Scientist: The target is a DUF4286 domain-containing protein from Xanthomonadales: MSAVIYEVNLQVRPDLAAAYLAWLHGHVAEILALPGFEAATIARDREATDDGWLQLCCHYRLRDADALETYLREHAPRLRADGITRFGDGFRARRRILDLLG

The starting binder is a nanobody: EVQLVESGGRLVRTGGSLRLSCAASGFTLFIESMGWFRQAPGKEREVVAAIFVDGGKTWHADFVKGRFTISRDNAKNTVYLQMNSLKPEDTAVYYCAASSDYSGWFKEEDIKYWGQGTQVTVSS

Computed backbone of the complex, before any changes:
Amino acid sequence: MSAVIYEVNLQVRPDLAAAYLAWLHGHVAEILALPGFEAATIARDREATDDGWLQLCCHYRLRDADALETYLREHAPRLRADGITRFGDGFRARRRILDLLG
Amino acid sequence: EVQLVESGGRLVRTGGSLRLSCAASGFTLFIESMGWFRQAPGKEREVVAAIFVDGGKTWHADFVKGRFTISRDNAKNTVYLQMNSLKPEDTAVYYCAASSDYSGWFKEEDIKYWGQGTQVTVSS
């Protein structure tokens, strides 16, 4: 079983960017403490969207696909709902699962 | 991969009721939202209702508010559309749809998975 990267690409409305980033650091730290998470990074895309929104990319490395499935089943609903409650339509998320090859 | 299978579409009279079902299978843990679109002959496909898996937040288009209700059975990975007070203008193919993305509202451009569609016909 190979490690996986759970990638979350975020776009954040400019007027929410400071509050979102402050929240996001705590959010990522909470996720990293969960079983099976080995590492997490938050990066900013140097380019904004065409409509001026801040772009961020979170990478979470998980031990294997089973660990990611446990996260998605046991934890993700609560954690995703928290972001939606706080920021509503002020952010967008696009998610991918990547198999780590090297 | 995620597969969506609709059922329940049929012919009903004006004023009648109908319940559509959509069963999701495959890697369903990745789904964040599910919902229904419809397309009448000669018209563009339009969103009808959506439900977010997390917390059960729902949304309904104005043209169906008070008449249609979306719901989800978490244990069965199944989403329902209860359709009451049906009108001839509700006649359409209804498509189940699912996304792993979030953009504030359930938008066609964000849909990764589509069902095959189920025909609803409302006669006068």
């Amino acid at each position: 079983m190979s490690a996986v990267i759970y990638e979350v690409n975020l776009q954040v409305r400019p007027d929410l960017a400071a509050a979102y980033l402050a929240w996001l650091h705590g959010h990522v730290a909470e996720i990293l403490a969960l079983p099976g998470f080995e590492a997490a990074t938050i990066a900013r895309d140097r380019e904004a969207t065409d409509d001026g929104w801040l772009q961020l990319c979170c990478h979470y490395r998980l031990r294997d696909a089973d660990a990611l499935e446990t996260y998605l089943r046991e934890h993700a609903p609560r954690l995703r709902a928290d972001g939606i409650t706080r920021f509503g339509d002020g952010f967008r998320a696009r998610r991918r699962i990547l198999d780590l090859l090297g | 991969e995620v597969q969506l299978v609709e059922s329940g579409g049929r012919l009903v009279r004006t004023g009648g009721s109908l319940r559509l079902s959509c069963a999701a299978s495959g890697f369903t843990l990745f789904i964040e939202s599910m919902g229904w679109f419809r397309q009448a002959p000669g018209k563009e496909r339009e969103v009808v209702a959506a439900i977010f898996v997390d917390g059960g937040k729902t949304w309904h288009a104005d043209f169906v508010k008070g008449r249609f209700t979306i719901s989800r059975d978490n244990a069965k990975n199944t989403v329902y559309l209860q359709m009451n007070s049906l009108k001839p203008e509700d006649t359409a193919v209804y498509y189940c749809a699912a996304s792993s993305d979030y953009s504030g509202w359930f938008k066609e451009e964000d849909i990764k998975y589509w069902g095959q569609g189920t025909q609803v016909t409302v006669s006068s």

Where do they meet?

Colleague: The site spans the target's helical residues from E69 to I84, a loop at G88 and D89, and an arginine-rich strand from F91 to I97. The binder's CDR1 reaches both the helical side and the strand, CDR2 lies against the helical side, and CDR3 follows the strand. Numbering is sequential along each chain, with no antibody scheme. All structures and binding changes here are computed predictions, not observations.

Scientist: Is binding gained or reduced with L29->F in the binder's CDR1?

Colleague: Reduced, in the prediction. Leucine rests against the target's E69, L72 and R73. The mutant has no reliably modelled position, so crowding by the larger ring is only a guess. The starting design remains our template, the best so far.

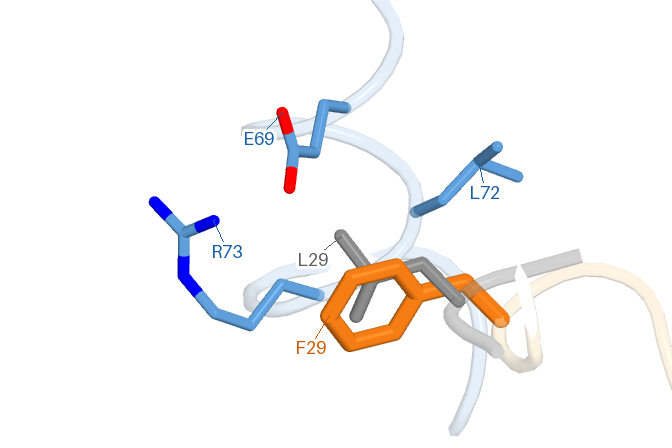
L29->F, with the old side chain gray, the new one orange, and target residues E69, L72 and R73 blue. These views use one predicted model apiece and draw its polar contacts as dashes; the discussion ignores those that don't recur across predictions.

Scientist: Would S103->A in CDR3 strengthen the binder's grip?

Colleague: No, predicted binding stays roughly where it was. Either side chain only grazes the target's F91 and R92. Binder F30 picks up a contact with target Y6, but the template keeps serine.

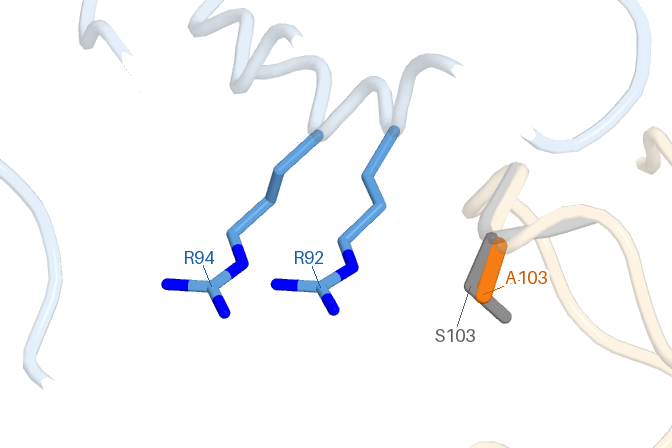
S103->A beside target R92 and R94.

Scientist: Is D101->I in CDR3 a gain-of-affinity substitution?

Colleague: Yes, predicted affinity improves, and this becomes the template. Aspartate forms a salt bridge with target R94 and a hydrogen bond to the R95 backbone; isoleucine retains only the packing against R94. Elsewhere, binder F30 gains target Y6 and L72, binder L29 loses E69 and R73, and binder D54 loses P77. A branched, uncharged side chain may suit the strand and arginine's hydrocarbon stem better.

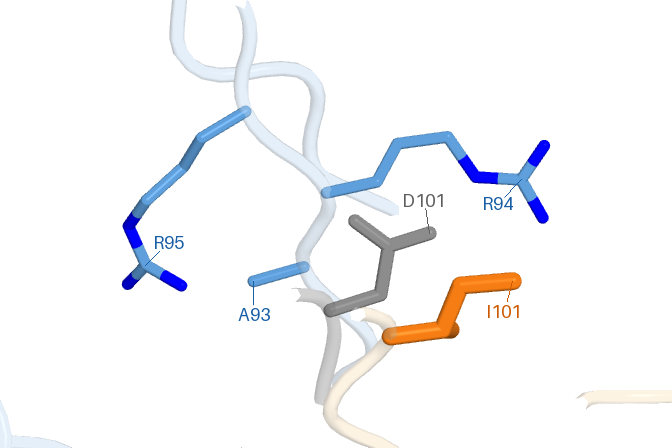
D101->I beside target A93, R94 and R95.

Scientist: Should I101->T be considered a gain-of-binding mutant?

Colleague: No, it is computed to be neutral, so isoleucine stays. Threonine only brushes target A93 and R94, while binder W105 gains a hydrogen bond to target D89. Close packing against R94 therefore seems dispensable.

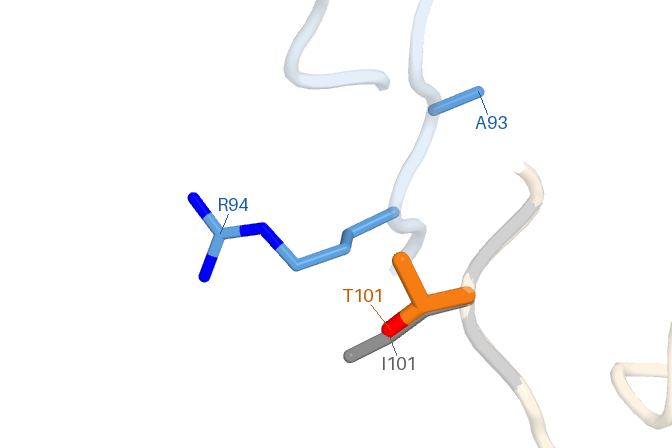
I101->T beside target A93 and R94.

Scientist: If we swap in I101->V, does the binder hold on any differently?

Colleague: Not really; the modelled hold is about the same, and the template stands. Valine lies against target R94 as isoleucine does. Isoleucine, threonine and valine are all uncharged and branched at the beta carbon, a shape that favors an extended backbone, which may explain their similar outcomes.

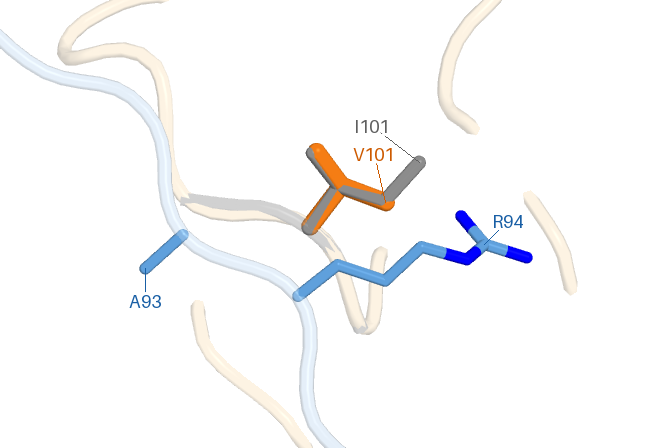
I101->V beside target A93 and R94.

Scientist: Is binding gained or reduced with F30->V in CDR1?

Colleague: Greatly reduced, by prediction. The template's phenylalanine touches the target's Y6, L72, R95, R96 and I97, bridging helix and strands. Valine is probably too short to do that, though the mutant cannot be placed with confidence.

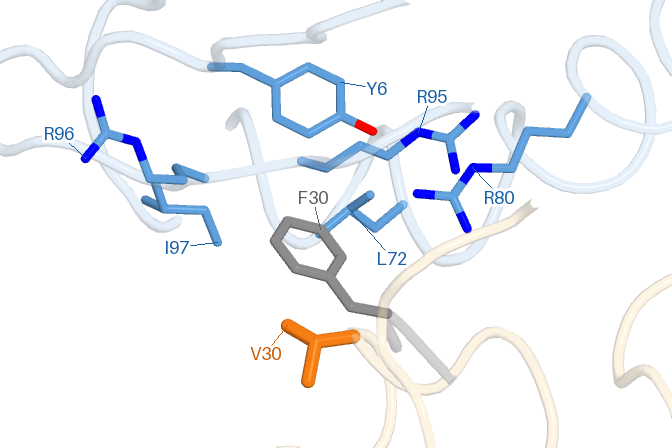
F30->V among target Y6, L72, R80, R95, R96 and I97.

Scientist: Would F30->P strengthen the grip?

Colleague: No, it is expected to weaken it severely. Proline touches only target L72 and R80, and the binder shifts: its L29 moves from target L72 to R95 and I97, its E32 gains a salt bridge with target R80, and its W105 leaves target D89. The new contacts apparently cannot replace the aromatic ring, so F30 stays.

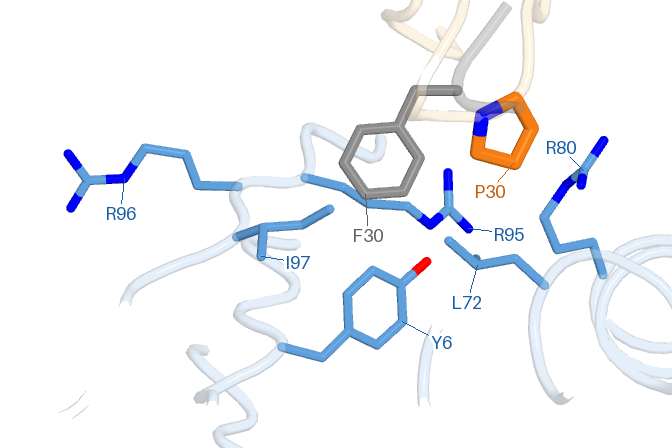
F30->P among target Y6, L72, R80, R95, R96 and I97.

Scientist: Is S100->E in CDR3 a gain-of-affinity substitution?

Colleague: Yes, computed affinity improves, and E100 joins I101 in the template. Both serine and glutamate skim target A93; glutamate also skims R94, and binder D54 gains a contact with target I84. Attraction to the arginine-rich strand is conceivable, but no salt bridge appears, and the contacts offer little explanation.

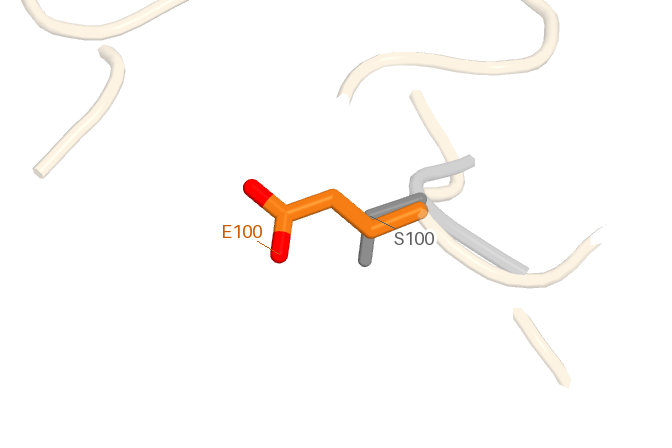
S100->E, with no target residue close enough to draw.

Scientist: Should E100->Y be considered a gain-of-binding mutant?

Colleague: No, it is predicted to lose a great deal of binding, so glutamate stays. Tyrosine has the same marginal contact with target A93 and R94. Binder W105 loses its packing against target D89, but whether that accounts for so large a drop is unclear.

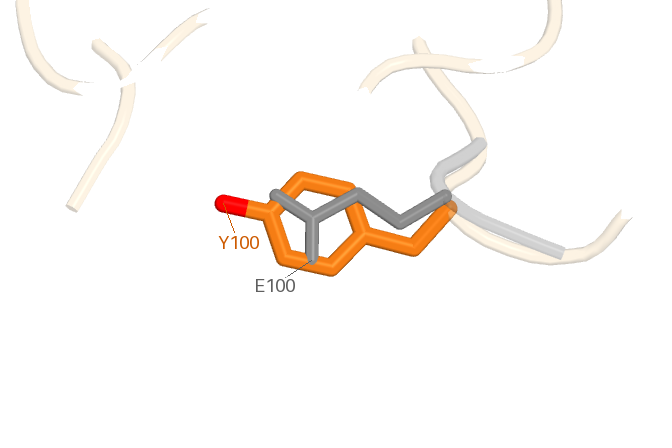
E100->Y, with no target residue close enough to draw.

Scientist: If we swap in D54->S in CDR2, does the binder hold on any differently?

Colleague: Not really; the predicted hold is much as before. Aspartate rests against target R80 and I84, whereas serine only grazes those and P77. Binder L29 also regains target E69. The negative charge seems to add little here, and the template is unchanged.

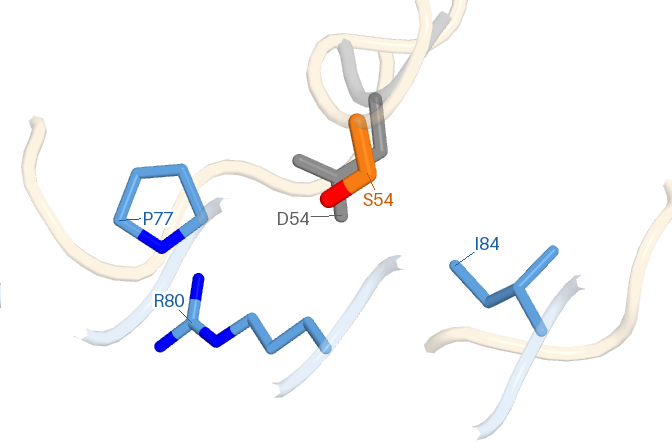
D54->S beside target P77, R80 and I84.

Scientist: Is binding gained or reduced with Y102->V in CDR3?

Colleague: Sharply reduced, as modelled. Tyrosine lies against target I84, G88 and F91 and hydrogen-bonds to the G88 backbone. Valine keeps the backbone-to-backbone bond with target A93 and touches R80, I84, F91 and A93, but loses G88. CDR1 gains some contacts, while binder D54 loses target I84. Tyrosine's reach to the loop probably matters, and it stays.

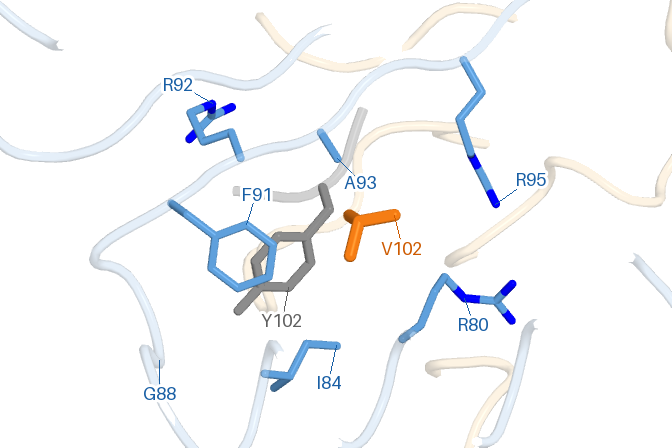
Y102->V among target R80, I84, G88, F91, R92, A93 and R95.

Scientist: Would E100->Q strengthen the binder's grip?

Colleague: No, the computed grip is far weaker, and the template keeps glutamate. Glutamine is nearly the same shape and brushes target A93 and R94 just as lightly. The missing charge is the obvious chemical difference, but the contacts don't explain the loss.

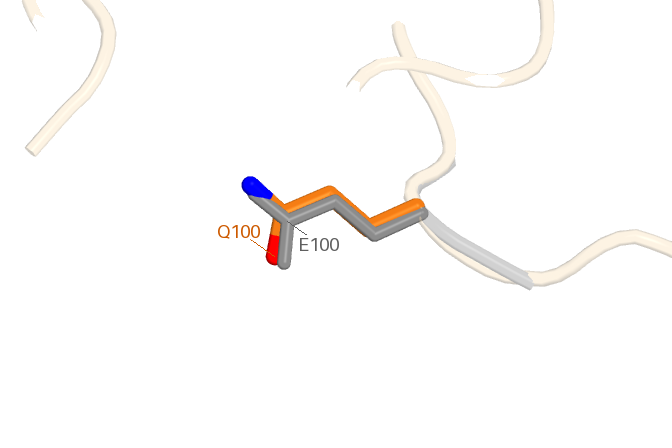
E100->Q, with no target residue close enough to draw.

Scientist: Is D54->V a gain-of-affinity substitution?

Colleague: Yes, affinity is predicted to improve, and V54 enters the template. Valine keeps aspartate's contacts with target R80 and I84 and adds A81. Alanine, isoleucine and the stem of arginine offer a largely nonpolar helical patch, which plausibly suits a compact hydrophobic side chain.

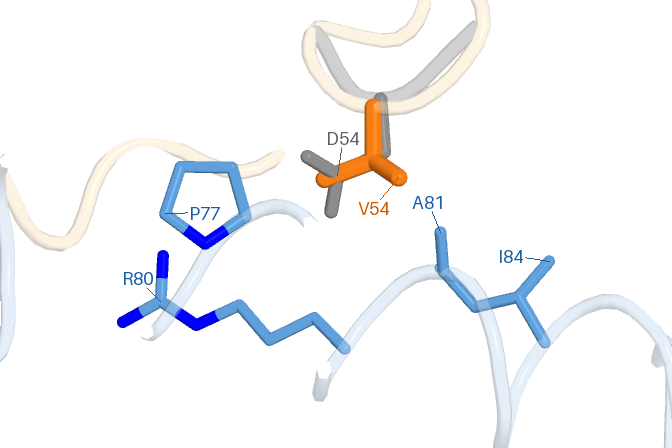
D54->V beside target P77, R80, A81 and I84.

Scientist: Should E100->T be considered a gain-of-binding mutant?

Colleague: No, the expected effect is neutral, and E100 stays. Both residues scarcely reach target A93 and R94. Uncharged threonine matches glutamate on this V54 template, whereas glutamine falls far short on the previous one, so charge alone cannot explain this position.

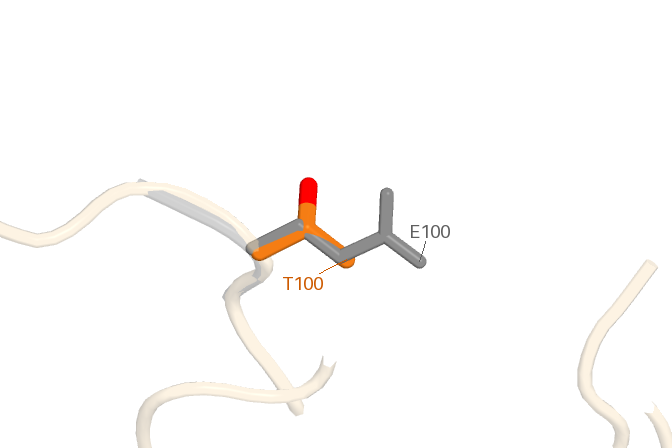
E100->T, with no target residue close enough to draw.

Scientist: If we swap in V54->M, does the binder hold on any differently?

Colleague: Yes, its predicted hold loosens, so valine stays. Methionine adds target P77 to the contacts with R80, A81 and I84, but binder W105 loses both its hydrogen bond and its packing with target D89. The longer side chain may disturb how CDR3 sits.

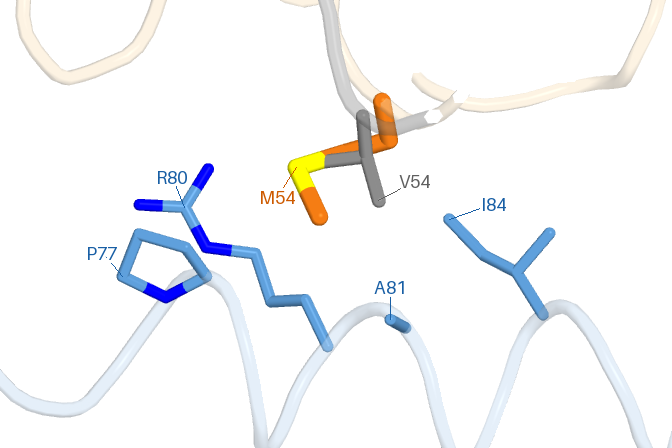
V54->M beside target P77, R80, A81 and I84.

Scientist: Is binding gained or reduced with Y102->N?

Colleague: Greatly reduced, in the prediction. Asparagine retains target I84, F91 and the backbone bond with A93, but loses the packing and hydrogen bond at G88. Binder W105 also parts from target D89. As with valine, the shorter side chain seems unable to secure the target's loop.

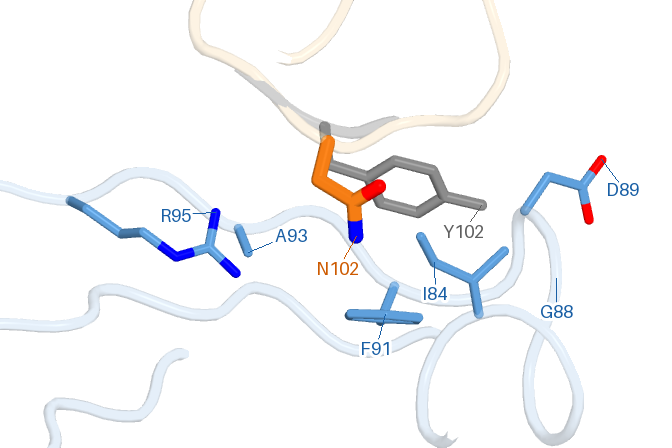
Y102->N among target I84, G88, D89, F91, A93 and R95.

Scientist: Which design is best overall?

Colleague: The template carrying D54->V, S100->E and D101->I. It is predicted to bind far better than the start, with a confidently modelled interface. Its sequence is: EVQLVESGGRLVRTGGSLRLSCAASGFTLFIESMGWFRQAPGKEREVVAAIFVVGGKTWHADFVKGRFTISRDNAKNTVYLQMNSLKPEDTAVYYCAASEIYSGWFKEEDIKYWGQGTQVTVSS

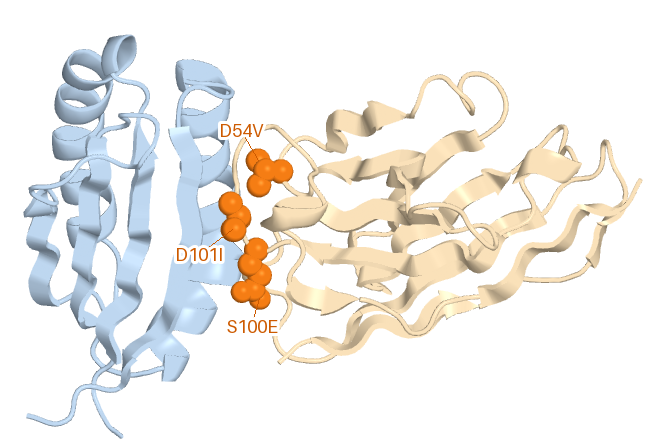
The whole final complex, with the target pale blue, the binder pale orange, and the substituted V54, E100 and I101 side chains as orange spheres.

Scientist: What does this target want from a binder?

Colleague: The predictions favor two aromatic anchors on the binder: F30, bridging the target's helix and strands, and Y102, reaching the G88 backbone while pairing with A93. Around them, binder F27 and L29 supply packing, E32 forms a salt bridge with target R95, and W105 hydrogen-bonds to target D89, though of these only L29 is probed by a substitution.

They also favor compact, hydrophobic valine at binder position 54 and an uncharged, beta-branched residue at 101. Position 100 does well with glutamate or threonine, for reasons the contacts leave open. The substitutions to avoid, by these predictions, are smaller nonaromatic residues at 30 or 102, phenylalanine at 29, methionine at 54, and tyrosine or glutamine at 100.